Substitutions in a minibinder against a Paenibacillus DUF4097 protein

The target is a DUF4097 family beta strand repeat-containing protein from Paenibacillus.

Target sequence: MGIPENQLNQLQVVTDTGNIYVGSVLASEYRVISDTGSIKMDIKEGVINAETNTGAITASFVNISQNIRATSDTGDILIQTAEAPQALRTKLFADSGTIKVTLPNYQDGYIGEGGPLVELISDTGNLEIKQNSGEYQEEK

Starting binder sequence: DDDDIITVVIEDGDKKVEIELNLKDLTLTVTVKDASNFEFAQFIKVGDKVYVLEIDKDDDIIVELIQ

A model of the two together, with the target as the first chain:
């Protein structure tokens, strides 16, 4: 049976305080903005803009197929993907913190040629991109 | 005109949750001010899909497709 094409063009979640969890939403674009609180997203794919001043950002995907931007002043940023990308570009800036990318064929900020851009920016906090063990939250 | 925009606003003192669903451009916007000690759940139907917006326990704001 084919899946209906009823999906959001955009989900926007804005808060001053509180942890944000976004799961199983079907949207083309996500804007998730917090002042204080962690952001956790378990989605299939889509364009991401996630920002917080204080708090961790963790986003888990089935695959990274579109641009991702995540910014935190203080807090770790973790991007996980179930499927390793065949093409990827990254821009990773941590003023105080470590940067680690654990993906097949990742070299000097790239996998292959072209691909989506993953841009992670933190002032204080670690940045990580990795292939997870299927943590995208495909709940039955 | 305004029949394409569904708005729910819940306020308690300085705490506020605003949910706006724009059916013309299929944008769901959730704005929360001061989520602390502010539990509720709201189901939002978009076509044949059902989303839940939940604030549970202290400070967890959950947006999830459930159907």
């Amino acid at each position: 049976m084919g899946i209906p094409e009823n999906q959001l063009n955009q989900l926007q979640v804005v808060t001053d305080t509180g942890n944000i969890y976004v799961g199983s939403v079907l949207a083309s674009e996500y804007r998730v903005i917090s002042d204080t609180g962690s952001i956790k997203m378990d989605i299939k794919e889509g364009v991401i803009n996630a920002e917080t001043n204080t708090g961790a950002i963790t986003a888990s995907f089935v695959n990274i197929s579109q641009n991702i931007r995540a910014t935190s002043d203080t807090g770790d940023i973790l991007i996980q993907t179930a499927e390793a990308p065949q093409a990827l570009r990254t821009k990773l800036f941590a003023d105080s913190g470590t940067i680690k990318v654990t993906l097949p064929n990742y070299q000097d900020g790239y996998i292959g040629e072209g691909g989506p851009l993953v841009e992670l920016i933190s002032d204080t906090g670690n940045l990580e991109i990795k292939q997870n063990s299927g943590e995208y939250q495909e709940e039955k | 005109d305004d029949d394409d925009i569904i708005t729910v606003v819940i306020e308690d003192g300085d705490k506020k949750v605003e949910i706006e669903l724009n059916l013309k451009d299929l944008t769901l916007t959730v704005t929360v001010k001061d989520a602390s000690n502010f539990e509720f759940a709201q189901f939002i139907k978009v076509g044949d899909k059902v989303y839940v917006l939940e604030i549970d326990k202290d400070d967890d704001i959950i947006v999830e497709l459930i159907q």

All structures and outcomes described here are computed predictions, not laboratory measurements.

1. K33N+I62W changes binder residues K33, which grazes target D16, and I62, which rests on target Y21. The mutant is computed to be unfavorable relative to the starting binder, which remains the parent sequence. Binder N33 forms backbone hydrogen bonds with target D16 and T17, and W62 stays on target Y21. Binder D34 loses its bond to target D16, but the contacts do not clearly explain the result.

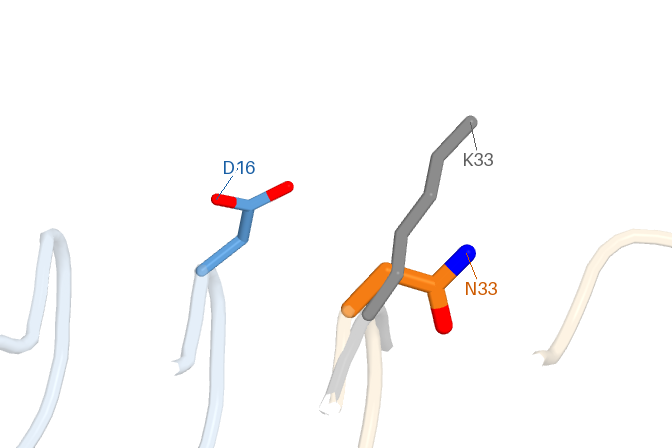
Binder substitution K33N beside target D16, with the old side chain gray, the new one orange and the target blue. These views use one predicted model apiece and draw its polar contacts as dashes; only those that persist from model to model count as bonds in the text.

2. Y51L+D60N+I61M+V63L alters binder residues that touch target L8 and V25 (Y51), N19 (D60), T15 and I20 (I61), and L11 (V63). Binding is predicted to be much weaker. L51 has no lasting contact, N60 loses the hydrogen bond to target N19, M61 moves onto target V13, and L63 adds target V25. Leucine may be too short to replace the tyrosine, though its effect is not isolated.

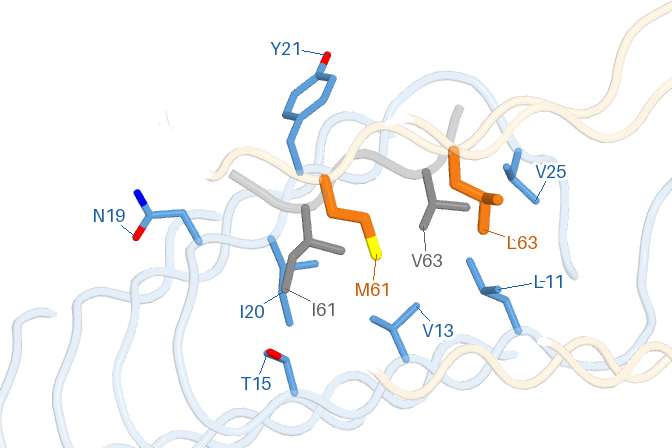
I61M and V63L with target L11, V13, T15, I20, Y21 and V25.

3. In V32T+L65P, the original valine pairs through its backbone with target V14 and D16, while the leucine pairs with target G23 and lies against S24 and L26. The combination is computed to be strongly unfavorable. T32 retains only target V14, and P65 only target S24. Proline has no amide hydrogen and distorts strands, which probably explains the lost pairing with target G23.

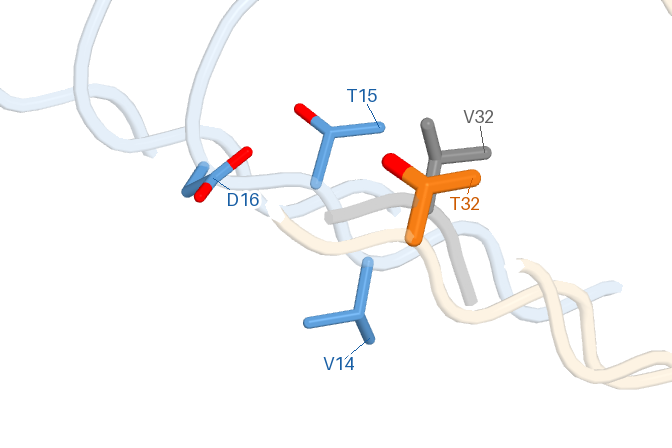
V32T with target V14, T15 and D16.

4. D25T+V30E+G47S+L65P replaces binder D25, bonded to target N9; V30, paired with target Q12 and V14 and touching V13; G47, without a lasting contact; and L65, paired with target G23. The mutant is predicted to bind far more weakly, and it cannot be placed reliably on the target. A charge beside hydrophobic target V13 and a proline in a pairing strand are both plausible causes.

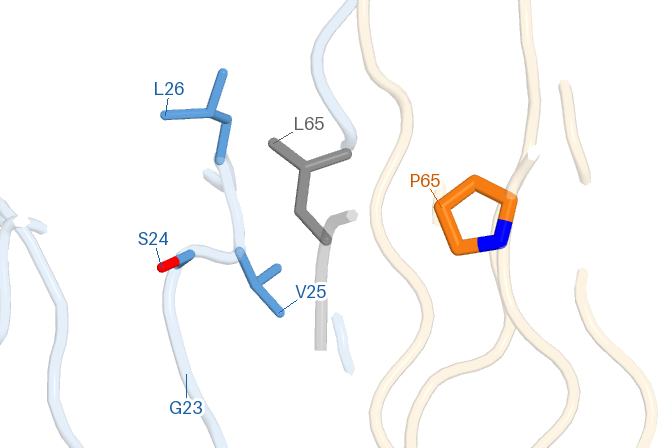
L65P, overlaid on the parent pose, with target G23, S24, V25 and L26.

5. V32L+Y51H+I61F+L65Y changes side chains that meet target T15 (V32), L8 and V25 (Y51), T15 and I20 (I61), and S24 and L26 (L65). The computed effect is strongly unfavorable, with no dependable model of the complex. The larger side chains may crowd the paired strands, but there are no contacts against which to check this.

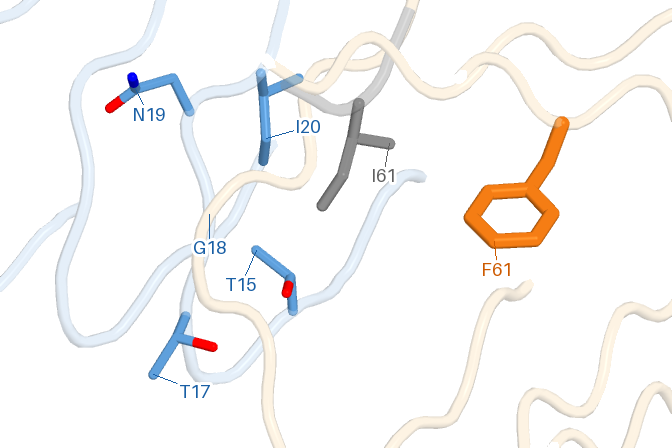
I61F, overlaid on the parent pose, with target T15, T17, G18, N19 and I20.

6. V30W+V46T+V63L+E64G affects binder residues lying against target V13, L8, L11 and G23, respectively. Much weaker binding is predicted, and the bound arrangement is uncertain. Tryptophan may be too bulky at position 30, and glycine may loosen binder strand 6.

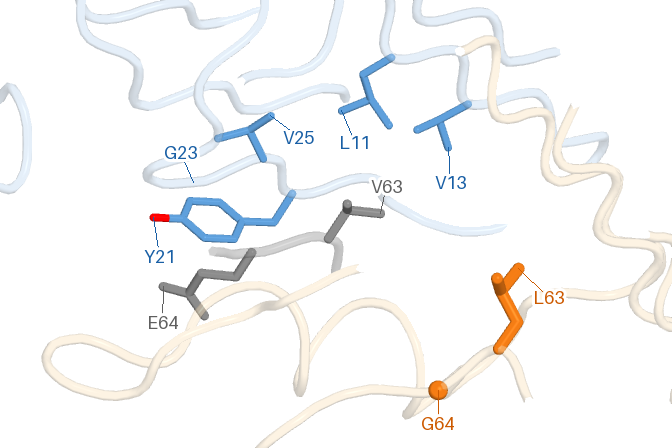
V63L and E64G, overlaid on the parent pose, with target L11, V13, Y21, G23 and V25.

7. K33P+Y51R+I62P+L65I replaces residues next to target D16 (K33), L8 and V25 (Y51), Y21 (I62), and S24 and L26 (L65). This mutant is computed to be strongly unfavorable and yields no trustworthy complex. Prolines now interrupt binder strands 3 and 6, which both pair with the target, so disrupted backbone bonding is a likely reason.

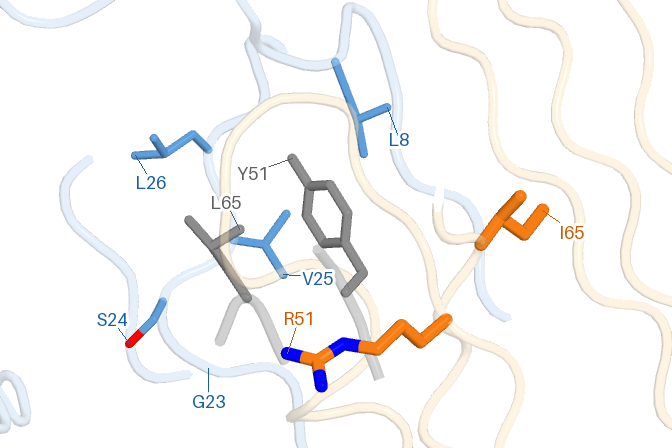
L65I and Y51R, overlaid on the parent pose, with target L8 and G23 to L26.

8. D34Y+D59Y exchanges binder aspartates whose backbones bond to target D16 and N19, respectively. The mutant is predicted to bind more weakly. The tyrosines keep these bonds without adding packing, and binder V30 loses contact with target V13. The local contacts offer no clear explanation.

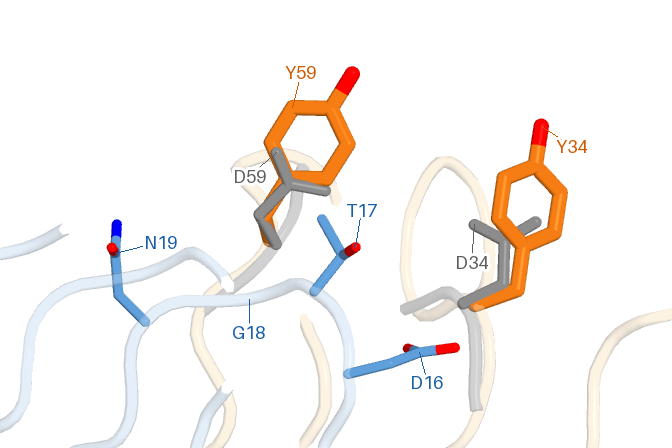
D59Y and D34Y with target D16, T17, G18 and N19.

9. In D4N+D25N+V32T+F43V, only binder D25 (at target N9) and V32 (at target V14, T15 and D16) start with stable contacts. The set is computed to be unfavorable. N25 keeps its bond, while T32 hydrogen-bonds to target T15 but gives up packing there and pairing with target D16. The cost could also arise within the binder's fold, for example from F43V.

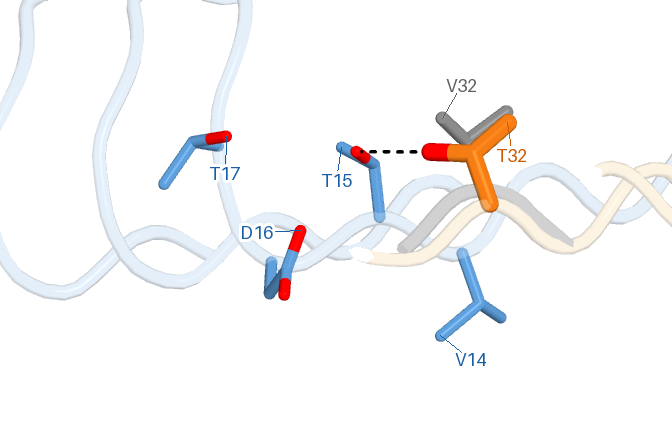
V32T with target V14, T15, D16 and T17.

10. L26W+L28V+I62V+E64D changes residues that contact target L8, N9 and Q10 (L26), L8 and Q10 to Q12 (L28), Y21 (I62), and G23 (E64). Predicted binding is far weaker. V28, V62 and D64 keep their partners, and D64 adds a bond to target S24. W26, however, trades its packing for target I3 and stops pairing with target Q10, while binder L65 unpairs from target G23. The large indole may fit poorly at the start of strand 3.

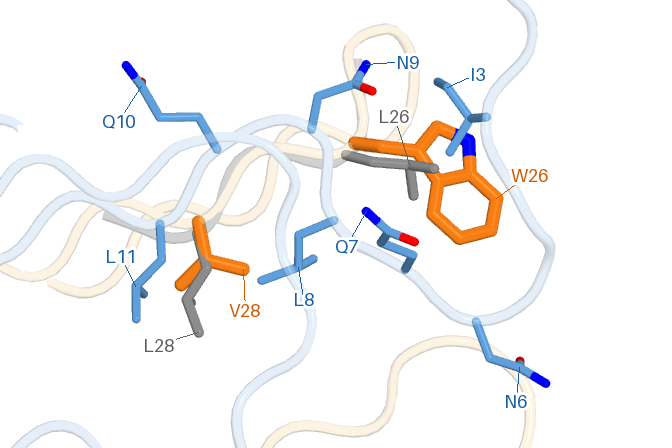
L26W and L28V with target I3 and N6 to L11.

11. A35V+K49R+L53V+D60L replaces binder A35, whose backbone bonds to target T17; K49 and L53, which lack stable contacts; and D60, hydrogen-bonded to target N19. The mutant is predicted to bind more tightly and becomes the parent sequence, with all four substitutions carried forward. V35 packs against target T15, T17 and G18, R49 reaches target N6 and Q7 and bonds to the N6 backbone, and V53 stays off the interface. Binder strand 6 also shifts register by one residue. D58 now pairs with target N19, L60 with target N19 and Y21, I62 with target Y21 and G23, and E64 with target G23. The new register, the added packing or both may underlie the gain, and no single substitution can be credited.

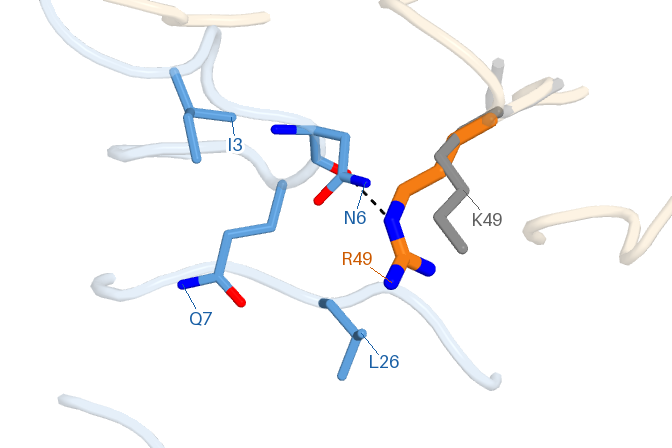
K49R with target I3, N6, Q7 and L26.

12. R49E+Y51F alters the binder arginine at target N6 and Q7 and the tyrosine at target L8 and V25. Against the new parent sequence, it is computed to be unfavorable. F51 preserves the ring's contacts and adds target I3, whereas E49 has no stable partner. Pairing with target N19 also returns from binder D58 to D59. Loss of the arginine's reach seems the likelier cause.

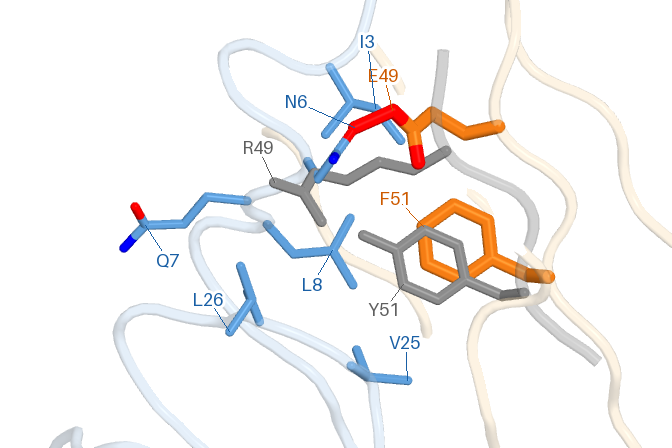
Y51F and R49E with target I3, N6, Q7, L8, V25 and L26.

13. R49L+L60M+I62T+V63L changes residues engaged with target N6 and Q7 (R49), the N19 and Y21 backbones (L60), L11 and V13 (I62), and Y21 and G23 (V63). Weaker binding is predicted. L49 only brushes the target, M60 and T62 lose their backbone pairing, and L63 takes over the contacts of I62. Strand 6 appears to slip back to its original register, perhaps because leucine suits hydrophobic target L11 and V13 better than threonine does.

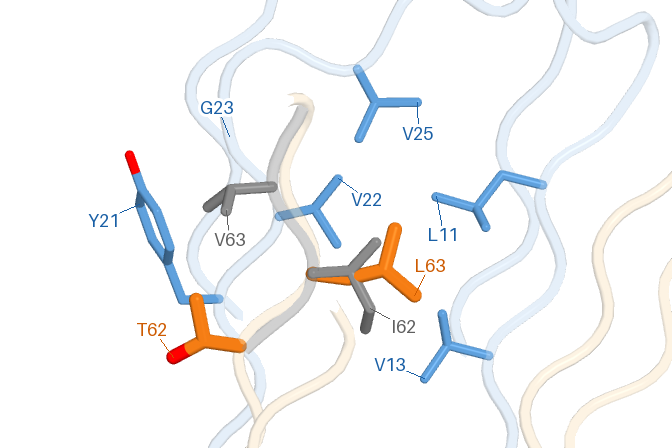
V63L and I62T with target L11, V13, Y21, V22, G23 and V25.

14. V30K+K33R replaces binder V30, paired with target Q12 and V14, and K33, in marginal contact with target D16. The change is computed to be strongly unfavorable, and no reliable binding mode emerges. Because K33R is conservative, suspicion falls on the long, charged lysine at position 30, near target V13.

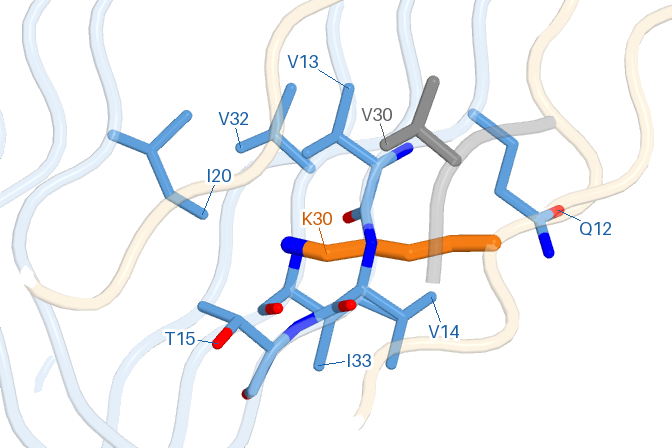
V30K, overlaid on the parent pose, with target Q12 to T15, I20, V32 and I33.

15. D25N+V30P+I62T+E64A involves residues whose backbones bond to target N9 (D25), Q12 and V14 (V30), Y21 and G23 (I62), and G23 (E64). The mutant is predicted to bind much more weakly, and its position on the target is unresolved. Proline probably breaks the pairing in the middle of strand 3, and T62 may cover target L11 and V13 poorly.

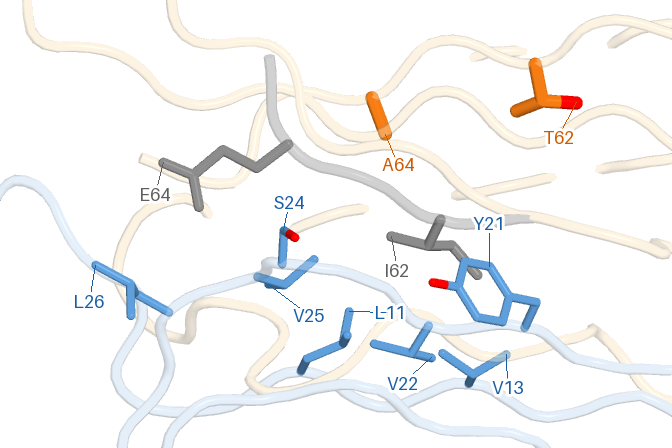
I62T and E64A, overlaid on the parent pose, with target L11, V13, Y21 and S24 to L26.

16. V32L+D59H+V63S+E64Y changes the binder partners of target V14 and D16 (V32), N19 (D59), Y21 and G23 (V63), and G23, V25 and L26 (E64). The computed outcome is strongly unfavorable. L32 stays paired, but H59 loses the hydrogen bond to target N19, S63 makes only glancing contact, and Y64 bonds to target S24 instead of G23. Weakened side-chain contacts along strand 6, including the one with target Y21, may be responsible.

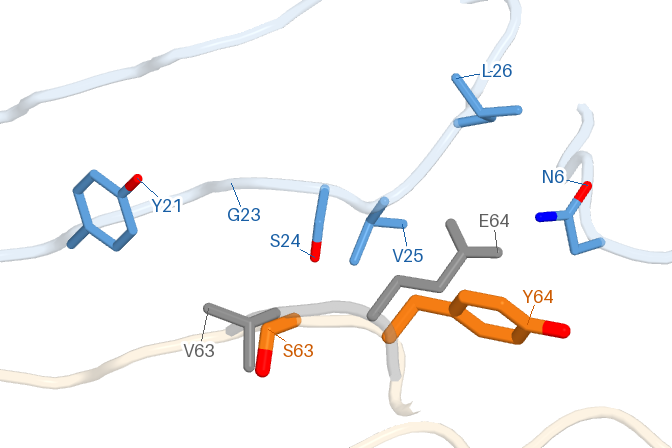
E64Y and V63S with target N6, Y21 and G23 to L26.

17. L26T+K33L+V35L+I62F replaces side chains at target L8 and N9 (L26), D16 (K33), T15, T17 and G18 (V35), and L11 and V13 (I62). Binding is predicted to weaken sharply. L33 rests on target D16 and T26 bonds to target N9, but T26 leaves target L8 and L35 scarcely meets the target. F62 turns to target Y21 as strand 6 appears to resume its old register, possibly because the ring fits poorly against target L11 and V13.

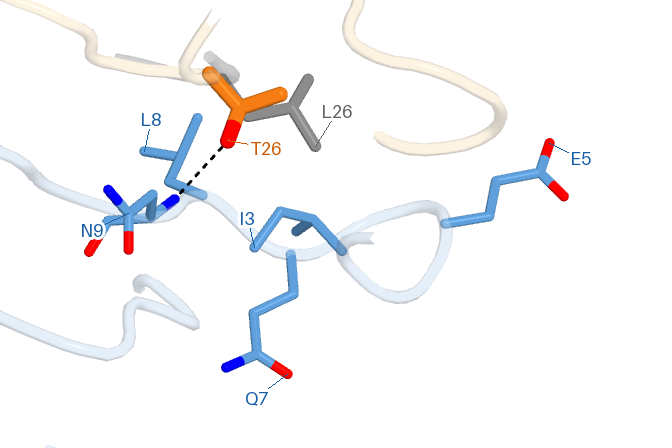
L26T with target I3, E5, Q7, L8 and N9.

18. L26M+T31I+V32F+V63A alters residues adjoining target L8 to Q10 (L26), V14 (T31, loosely), V14 and D16 (V32), and Y21 and G23 (V63). The mutant is computed to be unfavorable. M26, I31 and F32 preserve their predecessors' contacts, while A63 no longer reaches target Y21. That loss may contribute, as may the loss of hydrogen bonds from binder D34, R49 and E64.

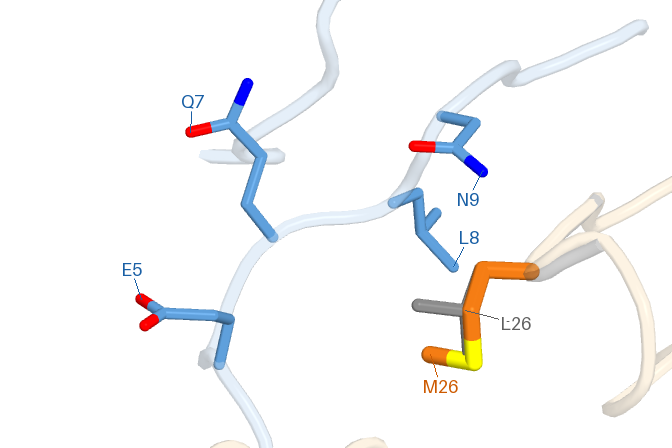
L26M with target E5, Q7, L8 and N9.

19. V32T+E64M changes binder V32, paired with target V14 and D16, and E64, which pairs with target G23, touches V25 and bonds to the L26 backbone. The mutant is predicted to bind more tightly, and both substitutions are kept. T32 exchanges pairing with target D16 for a hydrogen bond to target T15. M64 bonds through its backbone to target S24 and lies across target V25 and L26, while binder V35 loses its packing on target T17 and G18. Methionine plausibly suits those hydrophobic side chains better than glutamate does. Neither substitution is isolated, however, and V32T also occurs in the unfavorable mutants 3 and 9.

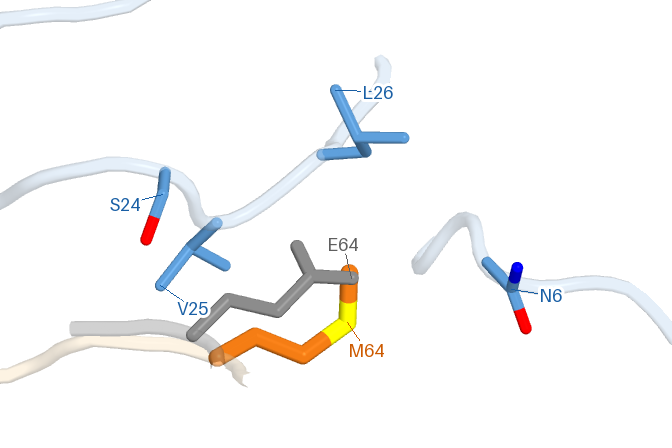
E64M with target N6, S24, V25 and L26.

The best design is mutant 19, which carries V32T+A35V+K49R+L53V+D60L+E64M. Its interface is modelled with confidence, and it is predicted to bind more tightly than the starting binder.

Final binder sequence: DDDDIITVVIEDGDKKVEIELNLKDLTLTVTTKDVSNFEFAQFIKVGDRVYVVEIDKDDLIIVMLIQ

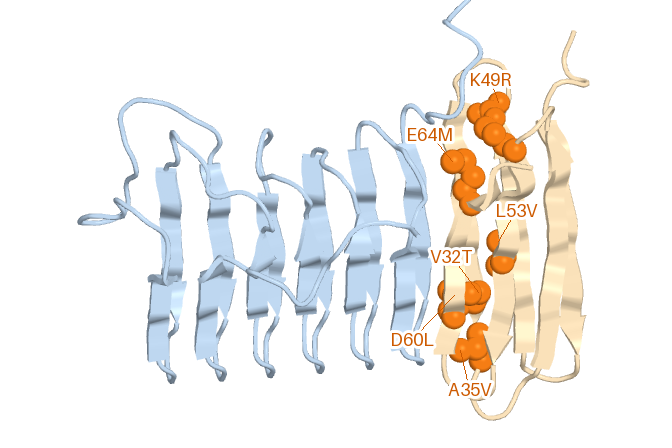
The final complex, with the target pale blue, the binder pale orange and side chains that differ from the start shown as orange spheres.

The predictions favor a binder that pairs backbone to backbone with two target segments: binder positions 26 to 32 along target N9 to V14, and binder positions 58 to 64 along target N19 to S24. Medium-sized aliphatic side chains support this pairing, with binder L26 and L28 covering target L8 and L11, V30 in mid-strand, I62 on target L11 and V13, I61 and V63 on target Y21, and M64 on target V25 and L26. Binder L60 accompanies the favored register. Around this core, the best design has an aromatic residue at position 51 against target L8, arginine at 49 reaching target N6, and hydrogen bonds from T32 and D59 to target T15 and N19.

The predictions disfavor proline in either pairing strand, charged or very bulky residues at binder position 30, large aromatic rings at 26 or 62, threonine at those same positions, and side chains at 63 too small to reach target Y21. Because every mutant combines several substitutions, these preferences for individual positions remain inferences.